Engineer: The target is bacterial dihydrofolate synthase/folylpolyglutamate synthase.

Target sequence: MRTAPTILLDGAHNPHGMTATVTALQEEFAFSKLVGVLAVLGDKDAAGLLELLEPVLDSLVVTRNSSPRAMPAEELAALAREVFGPDRVEVAEEMPDAIESAVAQAETDVPGELAGVGVLITGSVVTVADARRLLKR

Starting minibinder sequence: SPNIPIILLLTGPDGEINLKVKADKDGNPIAKIREPGGPFKKLDPFIPDSELDKALIKAGVISEDSSPEFKKAVRDIIRDVYNALLEEKNQ

Modelled complex:
């Protein structure tokens, strides 16, 4: 039995794309627990993305990606806390720390043979590219 | 239970998912791509860069106006995820 979560790298960055992602999560993947990692560019509708993600994520880690146009992590966190509530949101200033936290959260309280645990890394192609570099390590 | 360690989803125009990379039920990596509104077809992510870019442009995952650096980043993501899945299967 694999105990490591499945990693979903998703390039959605607007509500239309996020709607498609949420639909795929619900119809193609039967996750029992899903933790999000979100970083977006400053010009995106972050509140719209958060509203779409809230019903499908157990918790969220907000961060920034490597773009000079990245939304600051604390700005994104403030929006996320309004939608998710503060108890379900963590902030990490750097992507590696965000992914480590999300994986740890995904693995917490997993009773034995829990299948279908995932981490969704989303919000921008830049976010996906930053996460890809961690996969190569 | 599925053994899918990594899944890649990339959107095209109008927010549709037009590119997917994931493992099939046997753990083999599969990349699929479509033009907007069309059916998904298998993609070989290791065709030449110019041919891959043409497919990605038709799918709307990148545009003709995308920078060379962005086009390369997207190609690299697709190939790296596919290779990561291949390495996972061979372990």
């Amino acid at each position: 039995m694999r105990t490591a979560p499945t990693i979903l790298l998703d390039g959605a960055h607007n509500p239309h794309g996020m709607t498609a992602t949420v639909t795929a999560l619900q119809e193609e993947f039967a996750f029992s627990k899903l933790v999000g990692v979100l970083a977006v560019l400053g010009d995106k509708d972050a509140a719209g993305l958060l509203e779409l993600l809230e019903p499908v994520l157990d918790s969220l880690v907000v961060t920034r990606n490597s773009s000079p146009r990245a939304m600051p992590a604390e700005e994104l966190a403030a929006l996320a806390r309004e939608v998710f509530g503060p108890d379900r949101v963590e902030v990490a200033e750097e992507m590696p720390d965000a992914i480590e936290s999300a994986v740890a959260q995904a693995e917490t309280d997993v009773p034995g043979e829990l299948a279908g645990v995932g981490v969704l890394i989303t919000g921008s192609v830049v976010t996906v590219a930053d996460a890809r570099r961690l996969l190569k390590r | 239970s599925p053994n899918i360690p990594i899944i890649l989803l990339l959107t095209g125009p109008d927010g549709e998912i037009n590119l997917k990379v994931k493992a099939d039920k046997d753990g083999n990596p599969i990349a699929k791509i479509r033009e907007p509104g069309g059916p998904f077809k298998k993609l070989d992510p290791f065709i030449p860069d110019s041919e891959l870019d043409k497919a990605l442009i038709k799918a709307g995952v990148i545009s003709e106006d995308s920078s060379p650096e962005f086009k390369k980043a997207v190609r690299d993501i697709i190939r790296d995820v596919y290779n990561a899945l291949l390495e996972e299967k061979n372990q």

Analyst: All structures and binding outcomes here are computed predictions, not assay measurements.

Engineer: The first round edits binder Gly15 to Leu. Does that improve binding over the starting design, our baseline?

Analyst: No, predicted binding is on a par. The loop glycine only grazes target His16, Gly17 and Ala20, while leucine rests against His16. Elsewhere, binder Ile4 gains contact with target Ile7, and binder Ile7 loses contact with target Leu8. With no net benefit, Gly15 stays.

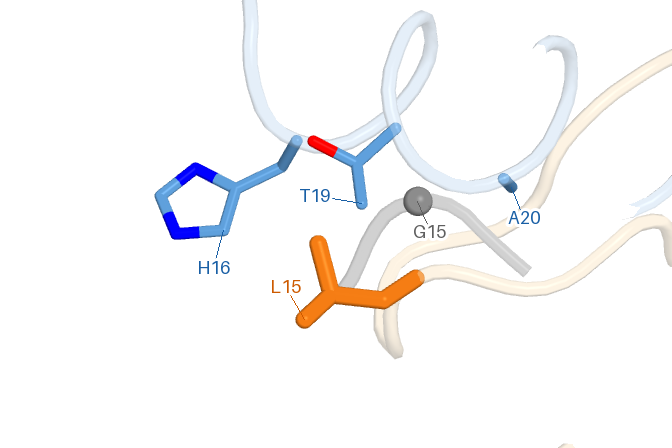
Binder Gly15 to Leu beside target His16, Thr19 and Ala20, with the old residue gray, the new one orange and the target's residues blue. These views use one predicted model apiece and draw its polar contacts as dashes; the text goes by what most predictions agree on, which may be fewer bonds.

Engineer: Is the binder worse than the baseline after Asp14 to Asn?

Analyst: Yes, it is predicted to bind worse. Either loop residue just brushes target His16, and binder Asp80 loses its packing against target Lys136. Removing the negative charge may matter, but the local contacts show no clear cause. Asp14 remains.

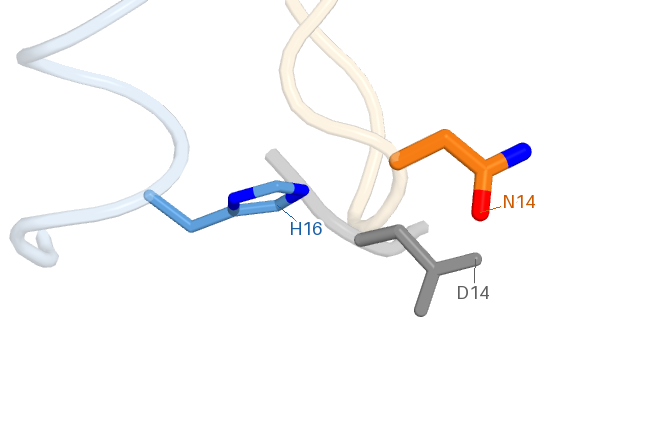
Binder Asp14 to Asn near target His16.

Engineer: Does editing binder Ser1 to Met tend to improve or spoil binding?

Analyst: It tends to spoil it in the predictions. Serine, at the tip of the chain, lightly touches target Met1, while the larger methionine finds no lasting partner. So faint a contact hardly explains the decline. The baseline keeps Ser1.

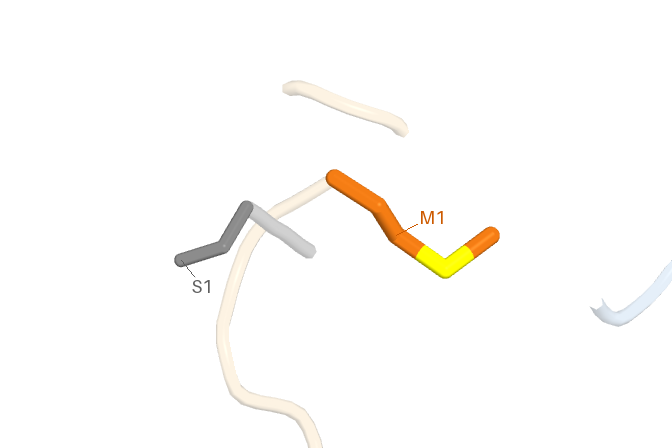
Binder Ser1 to Met, with no target residue close enough to be drawn.

Engineer: Does Ile17 to Trp reduce the binder's affinity?

Analyst: Yes, predicted affinity falls sharply. The loop isoleucine sits against target Ala20, on a helix. With tryptophan, the binder cannot be placed reliably, so there are no new contacts to interpret. The double ring is plausibly too bulky to lie so close to the helix, and Ile17 stays.

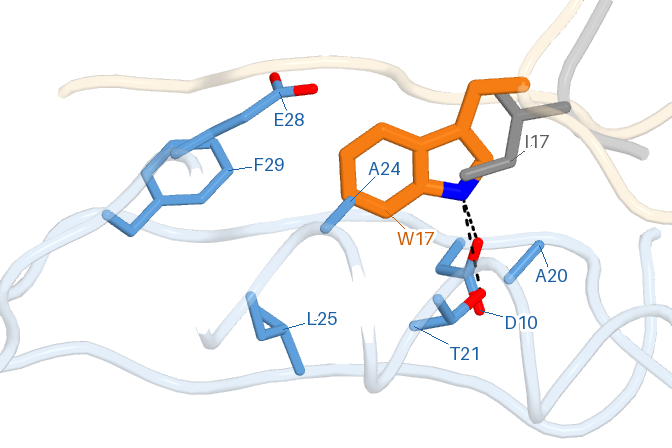
Binder Ile17 to Trp, with target residues including Ala20, Thr21, Ala24 and Glu28.

Engineer: If I drop binder Ile7 to Leu from consideration, do I miss a better design?

Analyst: No, drop it; modelled binding declines. Ile7, in the binder's first strand, forms backbone hydrogen bonds with target Ile7 and Leu9, while its side chain meets target Thr6, Leu8 and Phe29. The leucine version yields no trustworthy bound arrangement. Isoleucine branches next to the backbone, which generally favors strands and may also fit this patch better.

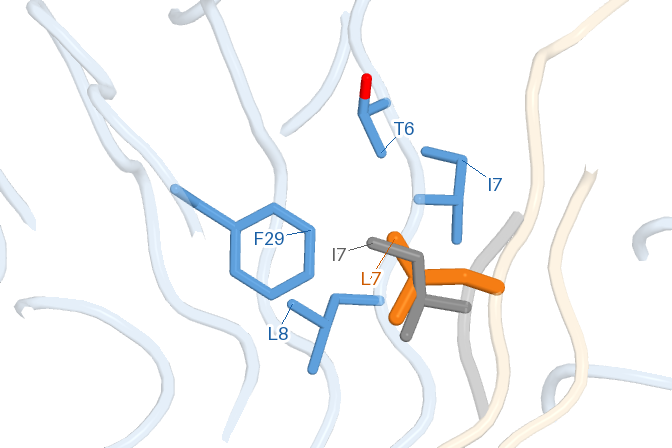
Binder Ile7 to Leu, with target Thr6, Ile7, Leu8 and Phe29.

Engineer: Verdict on binder Ile4 to Tyr?

Analyst: Beneficial, by prediction. In this loop, isoleucine leans on target Thr6, whereas tyrosine reaches target Ala4, Pro5, Ile7 and Val103. Its broad aromatic ring probably covers that nonpolar patch more fully than the shorter side chain can. Tyr4 enters the baseline.

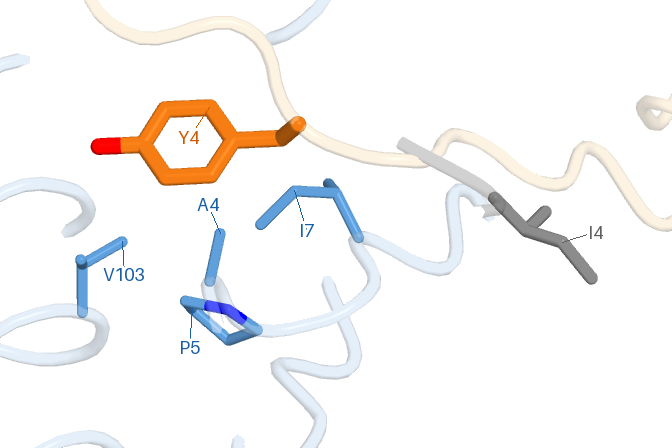
Binder Ile4 to Tyr among target Ala4, Pro5, Ile7 and Val103.

Engineer: Compared with that new baseline, does binder Ile77 to Leu improve binding?

Analyst: No, computed binding is comparable. From the binder's second helix, isoleucine contacts Val125, Val128 and Ala129 on a target helix. Leucine keeps Val128 and trades the others for target Arg132. The exchange appears even, so Ile77 is retained.

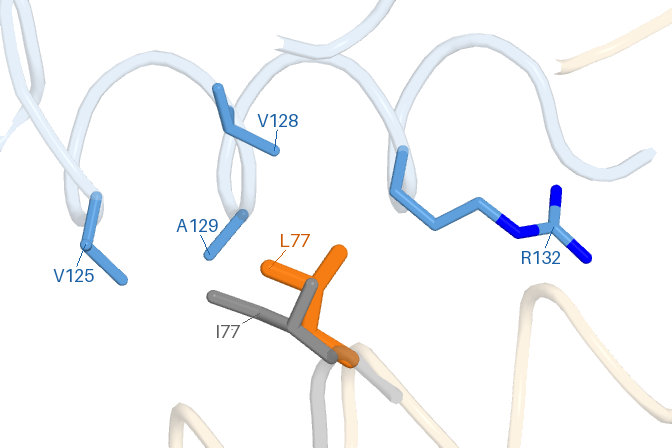
Binder Ile77 to Leu opposite target Val125, Val128, Ala129 and Arg132.

Engineer: Is the binder any worse after Glu87 to Asp?

Analyst: No, it is expected to bind about the same. The edit shortens a side chain in the second helix while preserving its charge, and neither version makes sustained contact with the target. Glu87 stays.

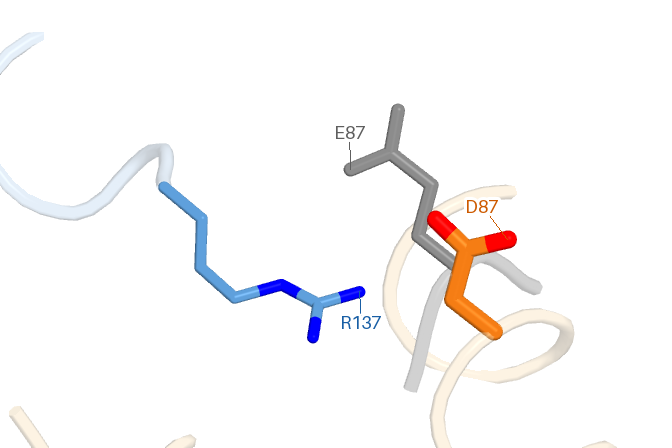
Binder Glu87 to Asp, shown with target Arg137.

Engineer: The next round edits binder Leu8 to Val. Does that help or harm binding?

Analyst: It harms predicted binding. Both residues reach from the first strand to target Leu9, so the partner is unchanged. Valine is shorter and branches closer to the backbone, and either difference could loosen the fit. Leu8 is kept.

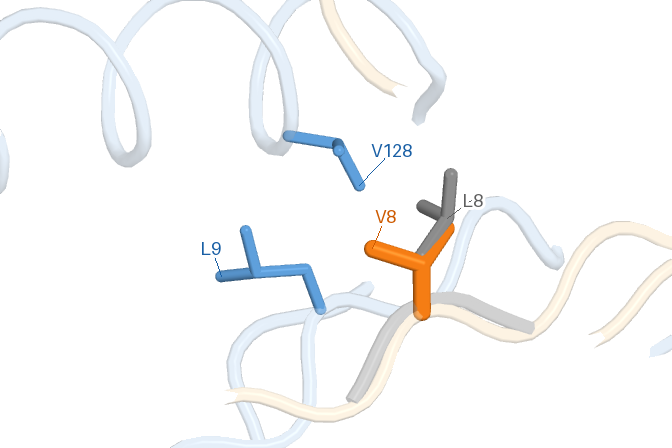
Binder Leu8 to Val beside target Leu9 and Val128.

Engineer: Does Pro5 to Lys lower the binder's affinity?

Analyst: No, modelled affinity seems steady. Both loop residues lie against target Thr6 and form a backbone hydrogen bond with target Ile7. Binder Ile77 also picks up target Arg132. A bond made through the backbone may explain why such different side chains serve equally. Pro5 remains.

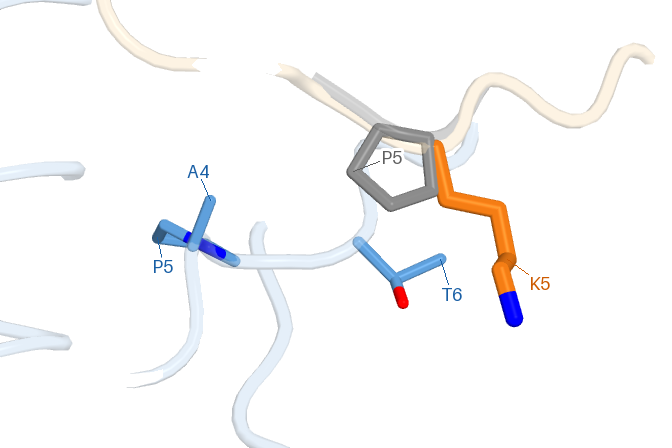
Binder Pro5 to Lys alongside target Ala4, Pro5 and Thr6.

Engineer: Would setting aside binder Leu8 to Ile mean missing a better design?

Analyst: No, set it aside; predicted binding is far worse. Isoleucine still touches target Leu9, as leucine does, so the contacts alone don't explain the loss. It matches leucine in size but shares valine's early branch, which suggests that shape matters here. The baseline holds on to Leu8.

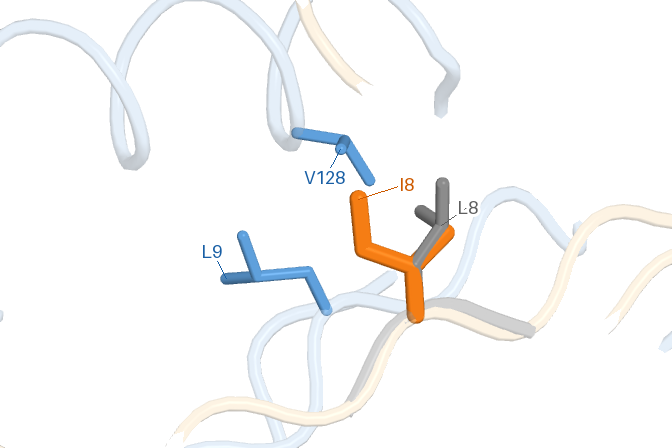
Binder Leu8 to Ile beside target Leu9 and Val128.

Engineer: What is the verdict on binder Ala73 to Met?

Analyst: Strongly beneficial in the predictions. Alanine, on the second helix, scarcely reaches target Val125. Methionine extends across target Val125, Val126 and Ala129. Its long, flexible, nonpolar side chain probably fills space that alanine leaves empty against this hydrophobic helix face. Met73 joins Tyr4 in the baseline.

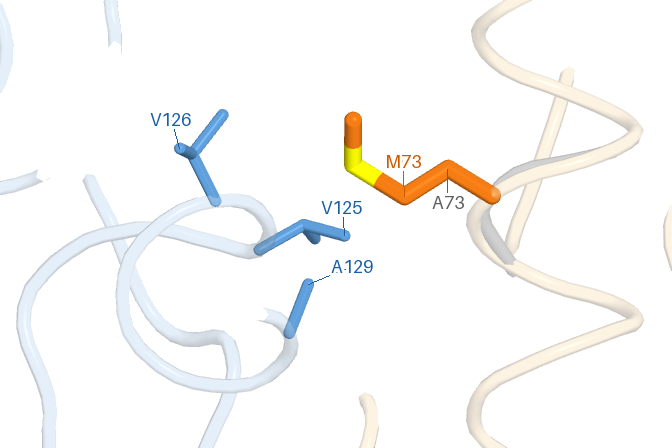
Binder Ala73 to Met facing target Val125, Val126 and Ala129.

Engineer: Does binder Thr11 to His improve on that baseline?

Analyst: Yes, computed binding improves. Threonine, in the first strand, rests on target Gly17. Histidine keeps that contact, adds target Gly11 and Ala12, and hydrogen bonds to target Asp10 and Thr21. Binder Leu9 also settles against target Asp10. A flat ring that can donate and accept hydrogen bonds seems well suited to this mix of small and polar residues. His11 is carried forward.

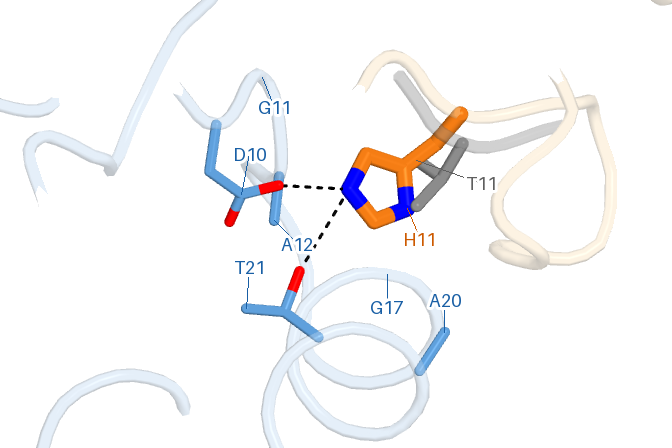
Binder Thr11 to His among target Asp10, Gly11, Ala12, Gly17, Ala20 and Thr21.

Engineer: Does Glu88 to Tyr leave the binder worse than the baseline?

Analyst: No, predicted binding is much the same. Neither residue engages the target steadily from this part of the second helix, so the ring apparently has nothing to cover. Binder Pro5 gains contact with target Pro5, without evident benefit. Glu88 stays.

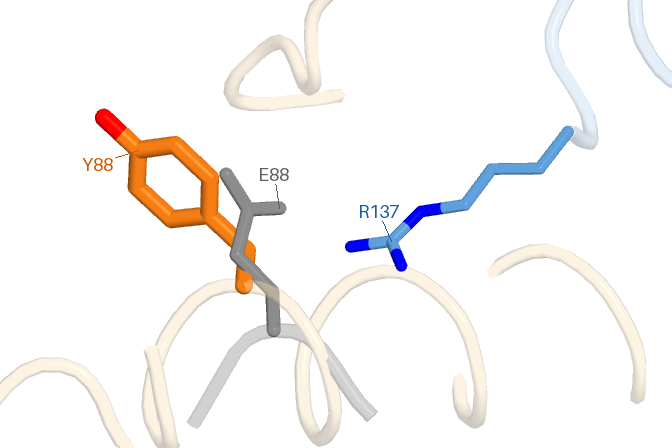
Binder Glu88 to Tyr, shown with target Arg137.

Engineer: Does binder Asn3 to Gln tend to strengthen or weaken binding?

Analyst: It seems to do neither, as modelled. The loop asparagine hydrogen bonds to target Arg137, while the longer glutamine loses that bond and merely skims target Ala4. The bond may be worth little, as is common where water competes for polar groups. Asn3 remains.

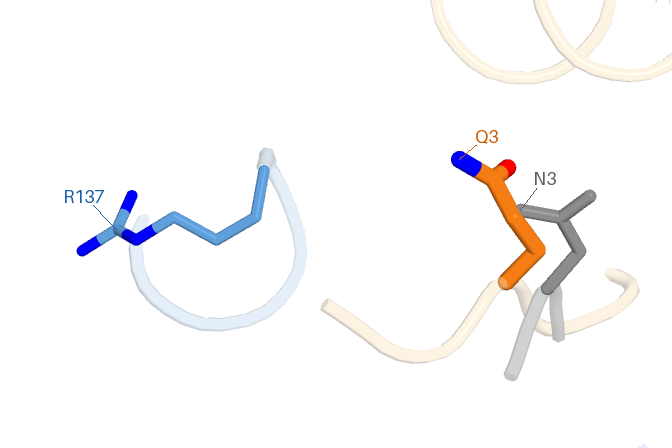
Binder Asn3 to Gln near target Arg137.

Engineer: Does Pro2 to Ser cost the binder any affinity?

Analyst: No, expected affinity holds steady. Neither loop residue has a persistent target partner, and proline's rigidity appears unimportant so near the end of the chain. The baseline keeps Pro2.

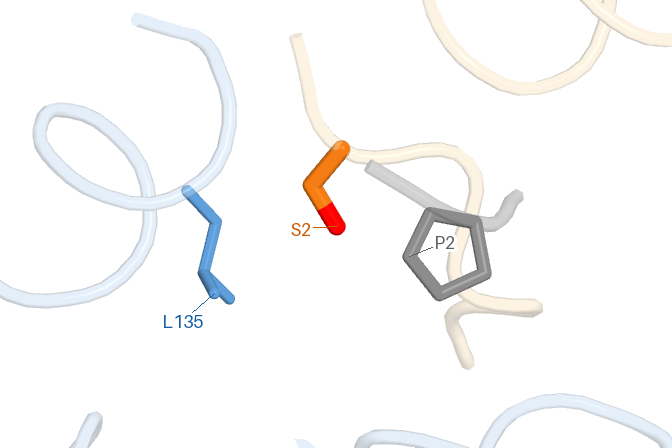
Binder Pro2 to Ser, shown with target Leu135.

Engineer: Would I miss a better design by leaving out binder Met73 to Leu?

Analyst: No, it is predicted to bind about the same. Methionine spans target Val125, Val126 and Ala129, while leucine retains only Ala129, and binder Ile6 gains contact with target Leu135. Given the result with alanine, nonpolar bulk may matter more here than the exact partners. Met73 stays.

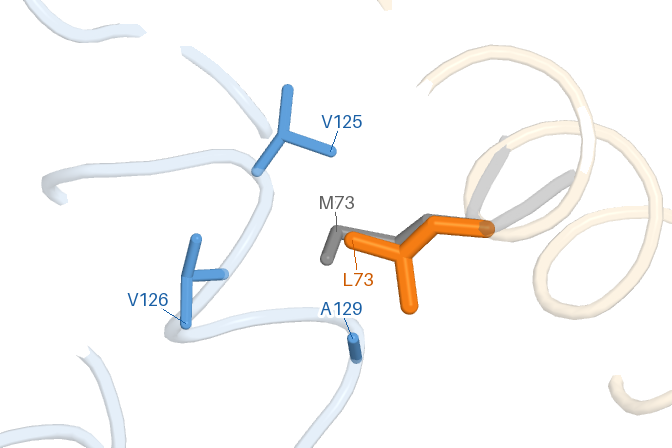
Binder Met73 to Leu facing target Val125, Val126 and Ala129.

Engineer: Which design ranks best overall?

Analyst: The one combining binder Ile4 to Tyr, Thr11 to His and Ala73 to Met. It is predicted to bind far better than the start, and its interface is modelled with confidence.

Final sequence: SPNYPIILLLHGPDGEINLKVKADKDGNPIAKIREPGGPFKKLDPFIPDSELDKALIKAGVISEDSSPEFKKMVRDIIRDVYNALLEEKNQ

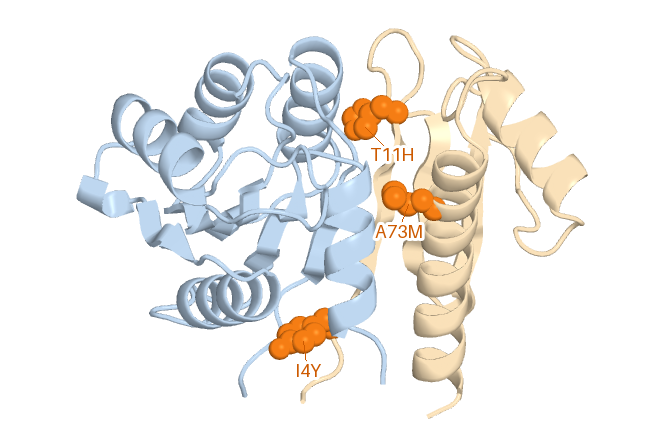
The whole final complex, with the target pale blue, the binder pale orange and the side chains that differ from the start as orange spheres.

Engineer: What does this target want from a binder?

Analyst: The predictions favor an extended binder segment whose Pro5, Ile7 and Leu9 pair through the backbone with target Ile7, Leu9 and Gly11. Side-chain shape appears to matter along it: binder position 7 prefers isoleucine to leucine, while position 8 prefers leucine to valine and especially to isoleucine. At one end, aromatic binder Tyr4 covers target Pro5, Ile7, Val103 and Leu135 in the final complex. At the other, binder His11 offers a polar ring to target Asp10 and Thr21.

They also favor a nonpolar helix face, binder Phe70, Met73 and Ile77, against the target helix from Val125 to Ala129. The largest predicted gain comes from enlarging alanine at binder position 73, where methionine and leucine do about equally well. Salt bridges join binder Lys20 to target Glu28 and binder Asp80 to target Arg132 and Lys136, though no round edits those residues to test their worth.

On the binder, the predictions argue against tryptophan in place of Ile17, asparagine in place of Asp14 and methionine in place of Ser1. The edits at binder positions 2, 87 and 88, which lack steady target contact, make little difference. What they favor most is preserving the strand's fit while extending side chains toward nearby target surfaces of matching chemistry.